# Designing a minibinder against an Aha1-like domain

The target was an Activator of Hsp90 ATPase homologue 1/2-like C-terminal domain-containing protein from Planctomycetia.

Target sequence: MNSSEVSPARCIQFDVAIPIEAPPERVWQALTLETNAWWLAEFRMVSADSTVTFDLSPGGQGLIETSLDGSFLQWYAVQAYFPQSKKIYLAGYLAADYGGPSTNLLILSVVVTDHGSELQLVDSHHGSVDEKTIASIQEGWQQLFGDGLKRYVEGLC

Its site comprised two loop stretches, A41–D49 and A96–G99, with nearby L94 and D130 and a helical face running from K132 to Q143.

The starting binder, 67 residues in three helices, was: SLKERMLEIIAEAFRKAFPDKSDEEVKEMFKKFYEENKDKFDDAKSLMEYGDVYRKALRKYKKELKR

This is the structural model for those sequences.
Amino acid sequence: MNSSEVSPARCIQFDVAIPIEAPPERVWQALTLETNAWWLAEFRMVSADSTVTFDLSPGGQGLIETSLDGSFLQWYAVQAYFPQSKKIYLAGYLAADYGGPSTNLLILSVVVTDHGSELQLVDSHHGSVDEKTIASIQEGWQQLFGDGLKRYVEGLC
Amino acid sequence: SLKERMLEIIAEAFRKAFPDKSDEEVKEMFKKFYEENKDKFDDAKSLMEYGDVYRKALRKYKKELKR
């Protein structure tokens, strides 16, 4: 194996929608201010006892997982934040060890529905990605937000 | 290594998935759970794929326990 490789890159986008039987304001509060409470243990990547917080300030830490030993993973930087319309634009990066190299843009929106709310994700990836990886990420978001956020907000966990 | 870190994380996640069982019982359950899926964990090419193996295997494991 030589010291450099050239490989194809792809651009793949998918959507996820999570219906949540709660007012949009409650979903938004849980999503942005109570993140650590619903972030599933199996989605922690830094340590088992890490803390996940959502720093939405301009130039802030973003969606960040930290542990007491100083280790951290910035899941996403915040590119844009519109609290009145409940919309967040996130930018992320994956090293090879995490399934990349790739970048992704994730848009989170909370909208009102007949049943309460819907959390909407538009997730696009560019780089070393394939259909299997995208299916895994899509299933992962369904789990994290469907089993994590949804159940937390609906009082089922 | 990062894989060793992920093993520690999934072991703790597994502990939390069975809060009503003793630590000793969950430890034995996790040992069996991991061994039953060892080929899939060993074949994982990235930490993302490693996590995906865990999550899918855990769902199947929980269904089997309900029988």

All structures and binding outcomes here came from a prediction model, not from measurement. Below, residues belong to the binder unless marked as the target's.

## 1. E12D, M48L, R55Y

In the starting design, E12 rested on target A48 and M48 on target I137, while R55 lay against target E42 and F43 and hydrogen-bonded to target Q143. Computed binding went down. The candidate could not be placed reliably; losing arginine's charge beside a glutamate may have contributed.

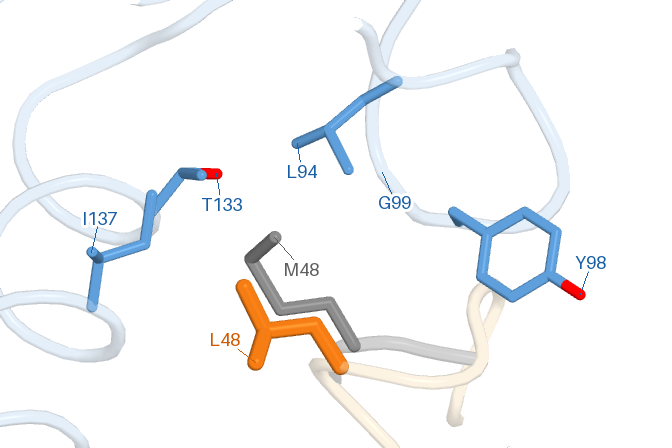
M48L overlaid on the earlier pose near target L94, Y98 and I137, with the old side chain gray, the new orange and target residues blue. Dashes in these pictures mark polar contacts in a single prediction; the text counts only contacts that most of the models share.

## 2. I9V, E12D, D39K

I9 lay along target R44–S47 and E12 against target A48; D39, in helix 2, had no lasting contact. This was a poorer predicted binder than the start. Its position on the target was uncertain, leaving the cause unexplained.

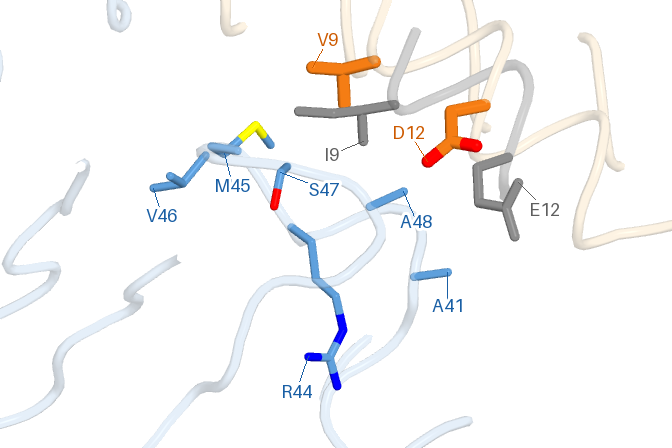
I9V and E12D beside target R44–A48.

## 3. L2M, K16V, Y54K

L2 touched target D97, K16 grazed target A41 and A48, and Y54 leaned on target E42. The changes were computed to be unfavorable. No dependable complex emerged, though lysine might have suited a neighboring glutamate on charge alone.

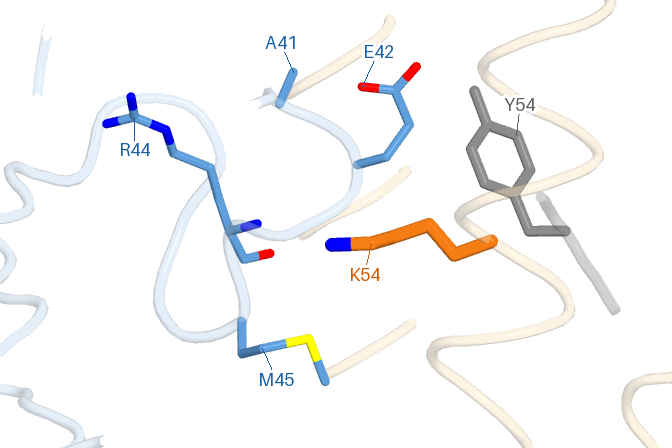
Y54K near target A41, E42 and M45.

## 4. E12P, R59N

E12 met target A48, and R59 formed a salt bridge with target E139. A weaker binder was expected, again without a settled binding mode. Proline disrupts helices and asparagine cannot form a salt bridge, so either could have been responsible.

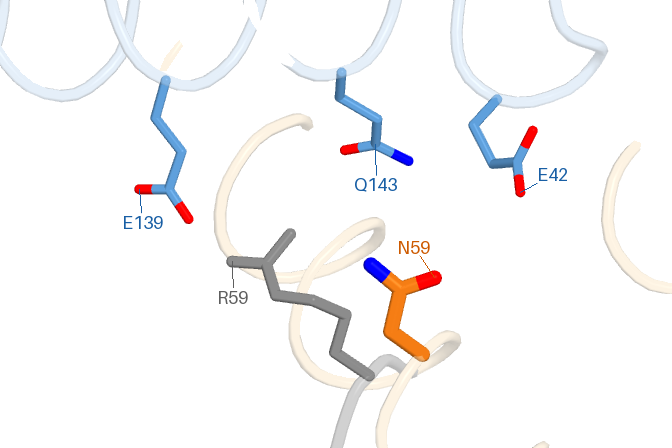
R59N near target E139 and Q143.

## 5. S46N, G51A

S46, in the loop before helix 3, only brushed target A96–G99, and G51 made no regular contact. Computed binding rose sharply, making this the best design so far. N46 settled against target D97, Y98 and G99, while A51 just reached target M45. Better loop contact and alanine's greater helix propensity may both have helped.

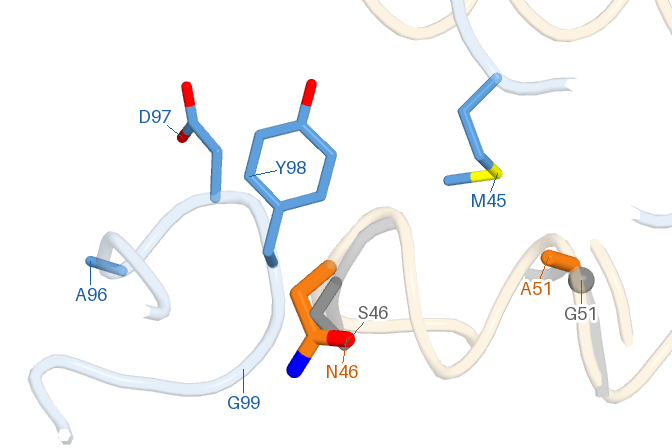
S46N and G51A with target M45 and A96–G99.

## 6. E12L, E49S

In the new best design, E12 touched target A48 near the like-charged target D49, and E49 paired with target K132. This candidate was a much poorer predicted binder. It had no trustworthy placement; losing the salt bridge may have outweighed any relief from repulsion.

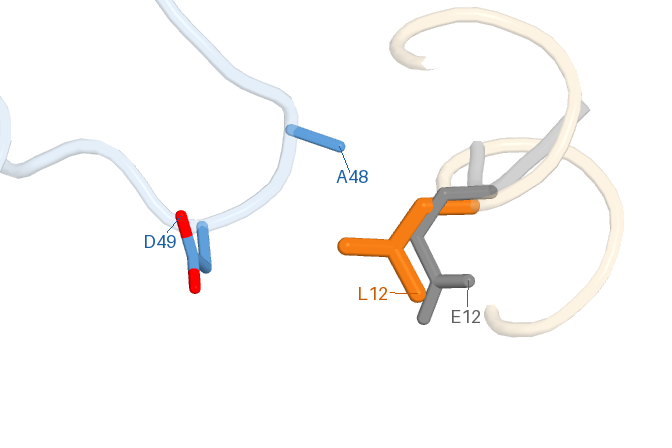
E12L beside target A48 and D49.

## 7. A13R, L47K, R55Y

A13 sat against target A41. L47 nestled against target D97 and Y98, sharing a backbone hydrogen bond with the former, and R55 bonded to the backbone of target E42. Computed binding fell steeply. The complex was too uncertain to read, but two nonpolar contact residues had become long and charged, plausibly spoiling the fit.

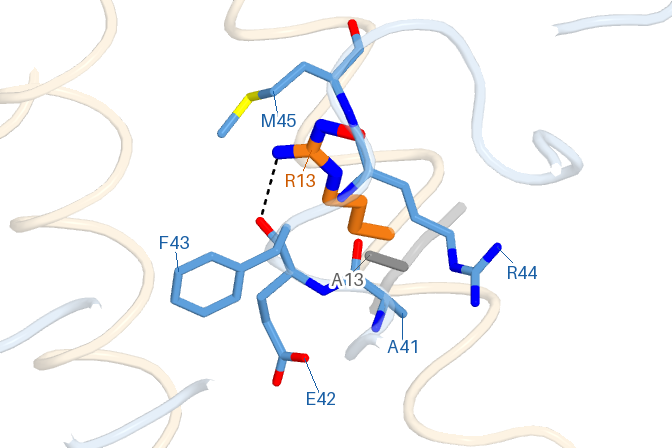
A13R near target A41–M45.

## 8. I9L, M48A

I9 covered target M45, V46 and S47, and M48 reached target L94. The pair was computed to be unfavorable. L9 lost target V46, and A48 only skimmed its surroundings. Thinner nonpolar packing probably cost more than was gained from new polar links to target D130 and T133.

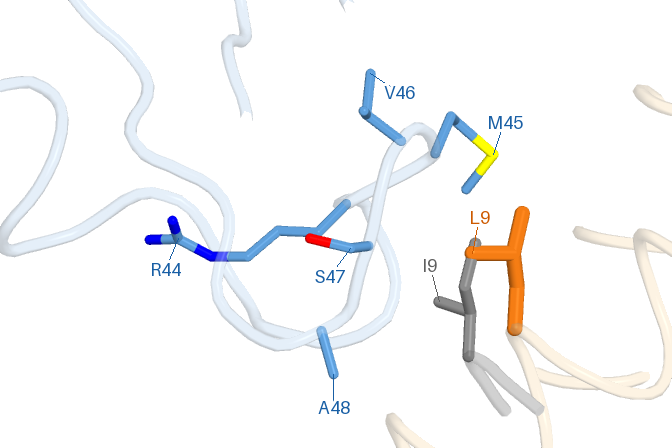
I9L beside target R44–A48.

## 9. A13V, A17M, F33L

A13 touched target A41, whereas A17 and F33 had no persistent target contact. The result was a better predicted binder and became the best design so far. V13 spanned target A41 and A48, M17 grazed target A41 and E42, and L33 stayed off the interface. N46 and E49 gained hydrogen bonds to target T133, although I9 lost target M45 and K16 a backbone bond to target A48. Modestly larger nonpolar groups may have filled space along the loop.

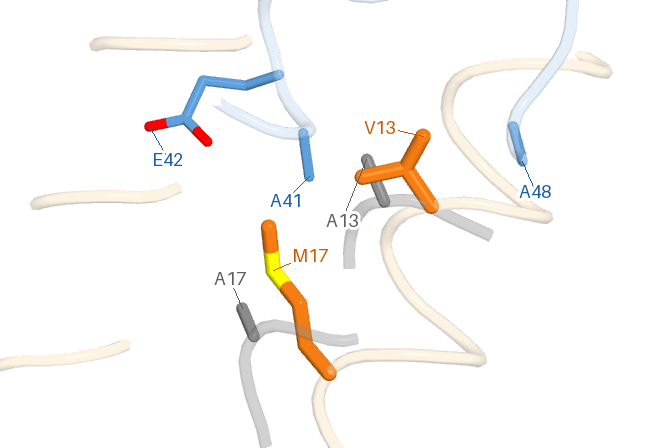
A13V and A17M near target A41, E42 and A48.

## 10. L2E, I9V, Y54F

L2 contacted target D97, I9 target V46 and S47, and Y54 target E42. Computed binding went up, and all three changes were carried forward. E2 largely withdrew, F54 kept its contact, and V9 added target M45, whose backbone now accepted a hydrogen bond from R5. Valine may have seated helix 1 better, but I9V also appeared in the weaker candidate 2, so its own contribution remained uncertain.

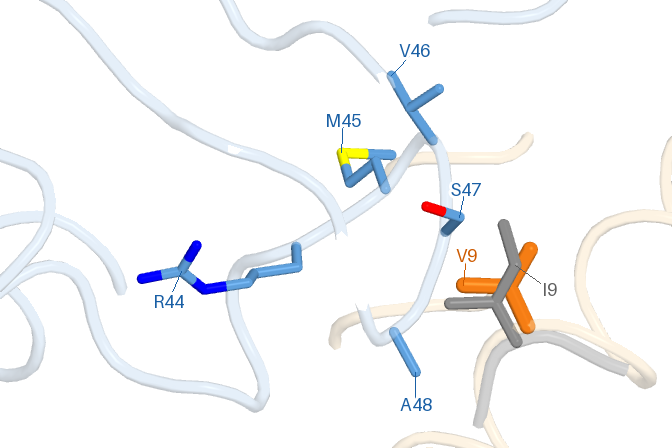
I9V against target R44–A48.

## 11. K45Y, F54Y

K45 formed a salt bridge with target D130, and F54 rested on target E42. This was expected to be a far weaker binder. Y45 made no stable contact, Y54 still met target E42, and V9 lost target M45. The broken charge pair was a likely contributor, though the restored hydroxyl could also have mattered.

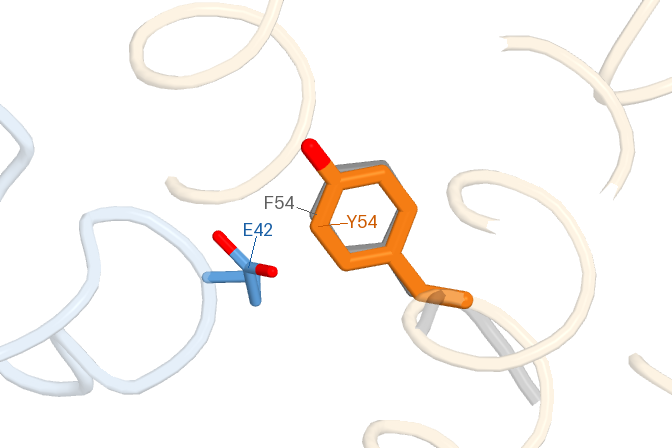
F54Y beside target E42.

## 12. M17L, R59W

M17 by now lay against target E42, while R59 only skirted target E139 and Q143. Computed binding declined. L17 merely brushed target A41, and W59 found no partner. Leucine perhaps lacked methionine's reach, and tryptophan removed a positive charge near an acidic surface.

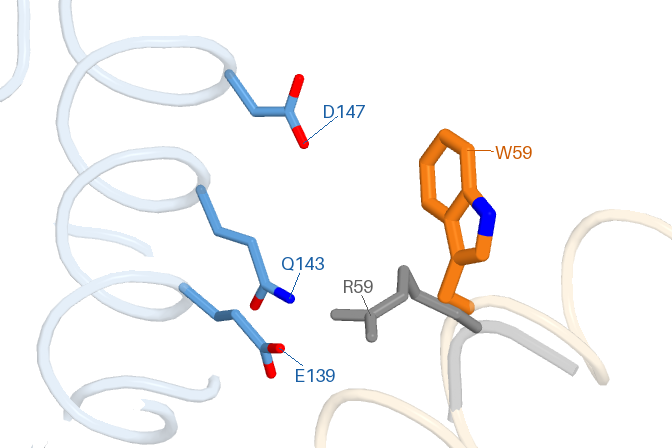
R59W near target E139, Q143 and D147.

## 13. K16E, K45G, R55K

K16 and K45 formed salt bridges with target D49 and D130, respectively; K16 also bonded to the backbone of target A48, and R55 to that of target E42. The combination was computed to be strongly unfavorable. All four links disappeared, although E16 and K55 still touched the target. Packing alone apparently could not replace these polar interactions.

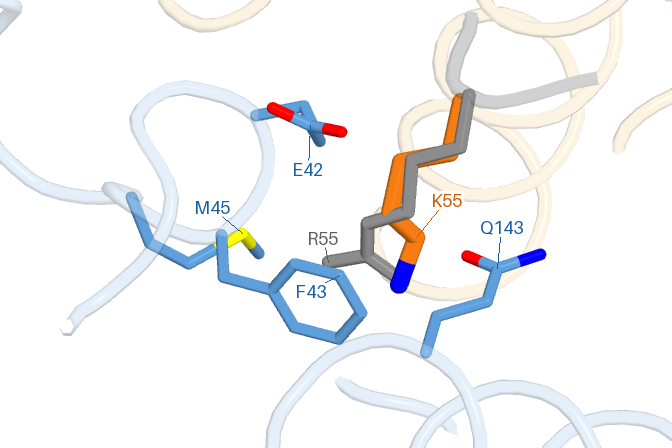
R55K near target E42, F43, M45 and Q143.

## 14. K3R, K31E

Neither K3 nor K31 engaged the target. Computed binding was essentially unchanged, and the changes were not kept. R3 and E31 also stayed clear, which probably explains why even a charge reversal was tolerated.

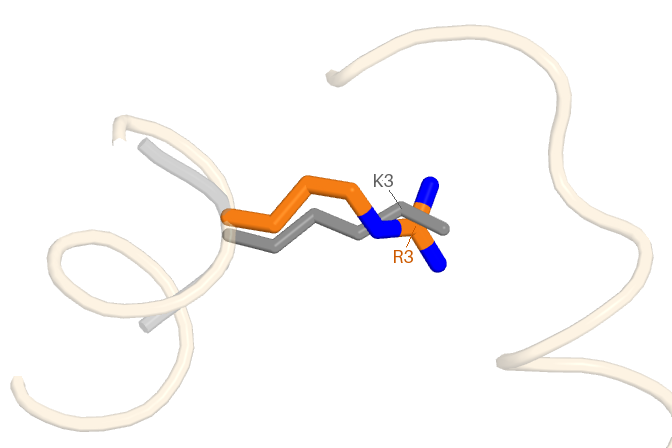
K3R, with no target residue close enough to draw.

## 15. V9A, L47K, M48W

V9 lay on target M45–S47, L47 on target D97 and Y98, and M48 on target Y98. A much poorer predicted binder resulted. K47 added a salt bridge to target D97, and W48 reached target W75, S136 and I137. However, A9 lost its contacts, and R5 and M6 released target M45. Loosening helix 1 may have outweighed the gains.

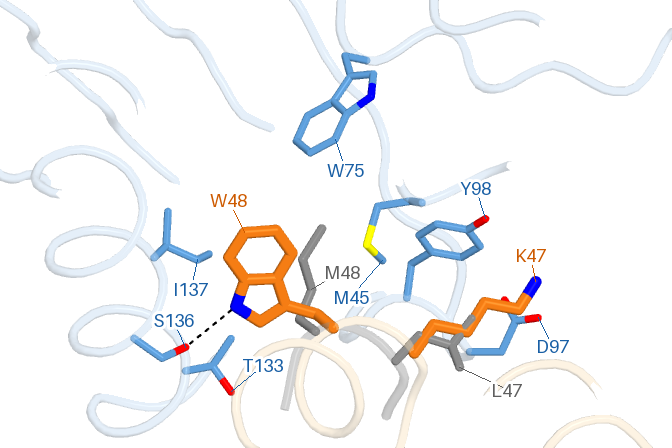
M48W and L47K among target W75, D97, Y98, S136 and I137.

## 16. K16R, K45V, R55K

K16 held target A48 and D49, K45 paired with target D130, and R55 bonded to target E42. Computed binding dropped substantially. R16 preserved its salt bridge, but neither it nor K55 kept the backbone hydrogen bond; V45 lost its partner, and V9 slipped off target M45 and V46. Side-chain geometry may matter alongside charge, though the simultaneous loss of K45 prevented a clean test.

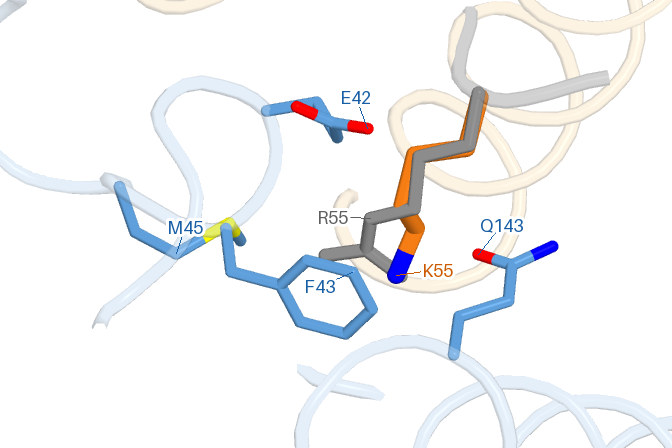
R55K beside target E42, F43 and Q143.

## 17. M17Q, N46F, L47Q

M17 met target E42, N46 target Y98 and G99, and L47 target D97 and Y98. The candidate was expected to bind far more weakly. Q17 drifted from target E42, F46 shifted toward target A96 and D97, and Q47 retained only its backbone bond. Positions 46 and 47 both lost target Y98, and K45's salt bridge broke, suggesting a poorly seated binder loop.

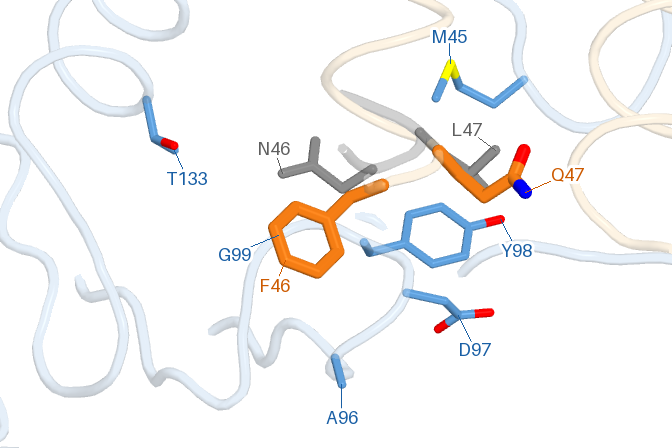
N46F and L47Q beside target A96–G99.

## 18. M6E, E12G, D52E

M6 pressed on target M45, E12 grazed target A48, and D52 hydrogen-bonded to target S136. These changes were computed to be unfavorable. E6 scarcely reached target M45, and both R5 and E52 lost hydrogen bonds. Glutamate probably suited methionine's nonpolar surface poorly, and glycine may have loosened helix 1.

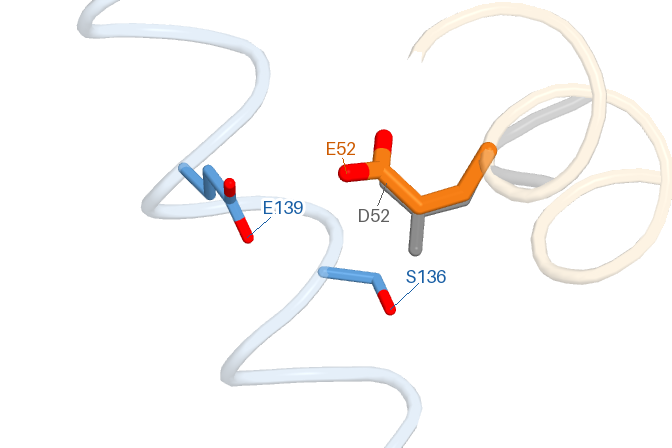
D52E near target S136 and E139.

## What the predictions favor

Candidate 10 was the best overall, a far better predicted binder than the start, with a confidently modelled interface. It carried L2E, I9V, A13V, A17M, F33L, S46N, G51A and Y54F.

Final sequence: SEKERMLEVIAEVFRKMFPDKSDEEVKEMFKKLYEENKDKFDDAKNLMEYADVFRKALRKYKKELKR

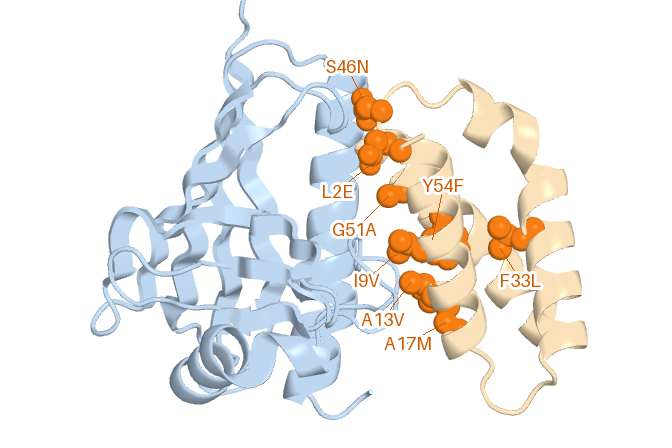
The final complex, target pale blue and binder pale orange, with side chains that differ from the start as orange spheres.

Because changes always came in groups, individual preferences remained inferences. The predictions favored nonpolar M6, V9, V13 and M17 along target A41–A48, with N46, L47 and M48 against target Y98, F54 against target E42, and helix-friendly alanine at 51.

They also favored specific polar partners: K16, K45 and K56 for target D49, D130 and E139; R5 and R55 for the backbone of target M45 and E42; and the short D52 for target S136.

The changes to avoid were those recurring in weaker predicted binders: replacing K45, R55, L47, M48 or even the lightly engaged E12. Shrinking V9 to alanine and putting glutamate at 6 also looked risky, and a new salt bridge was no guarantee of better computed binding when packing was lost.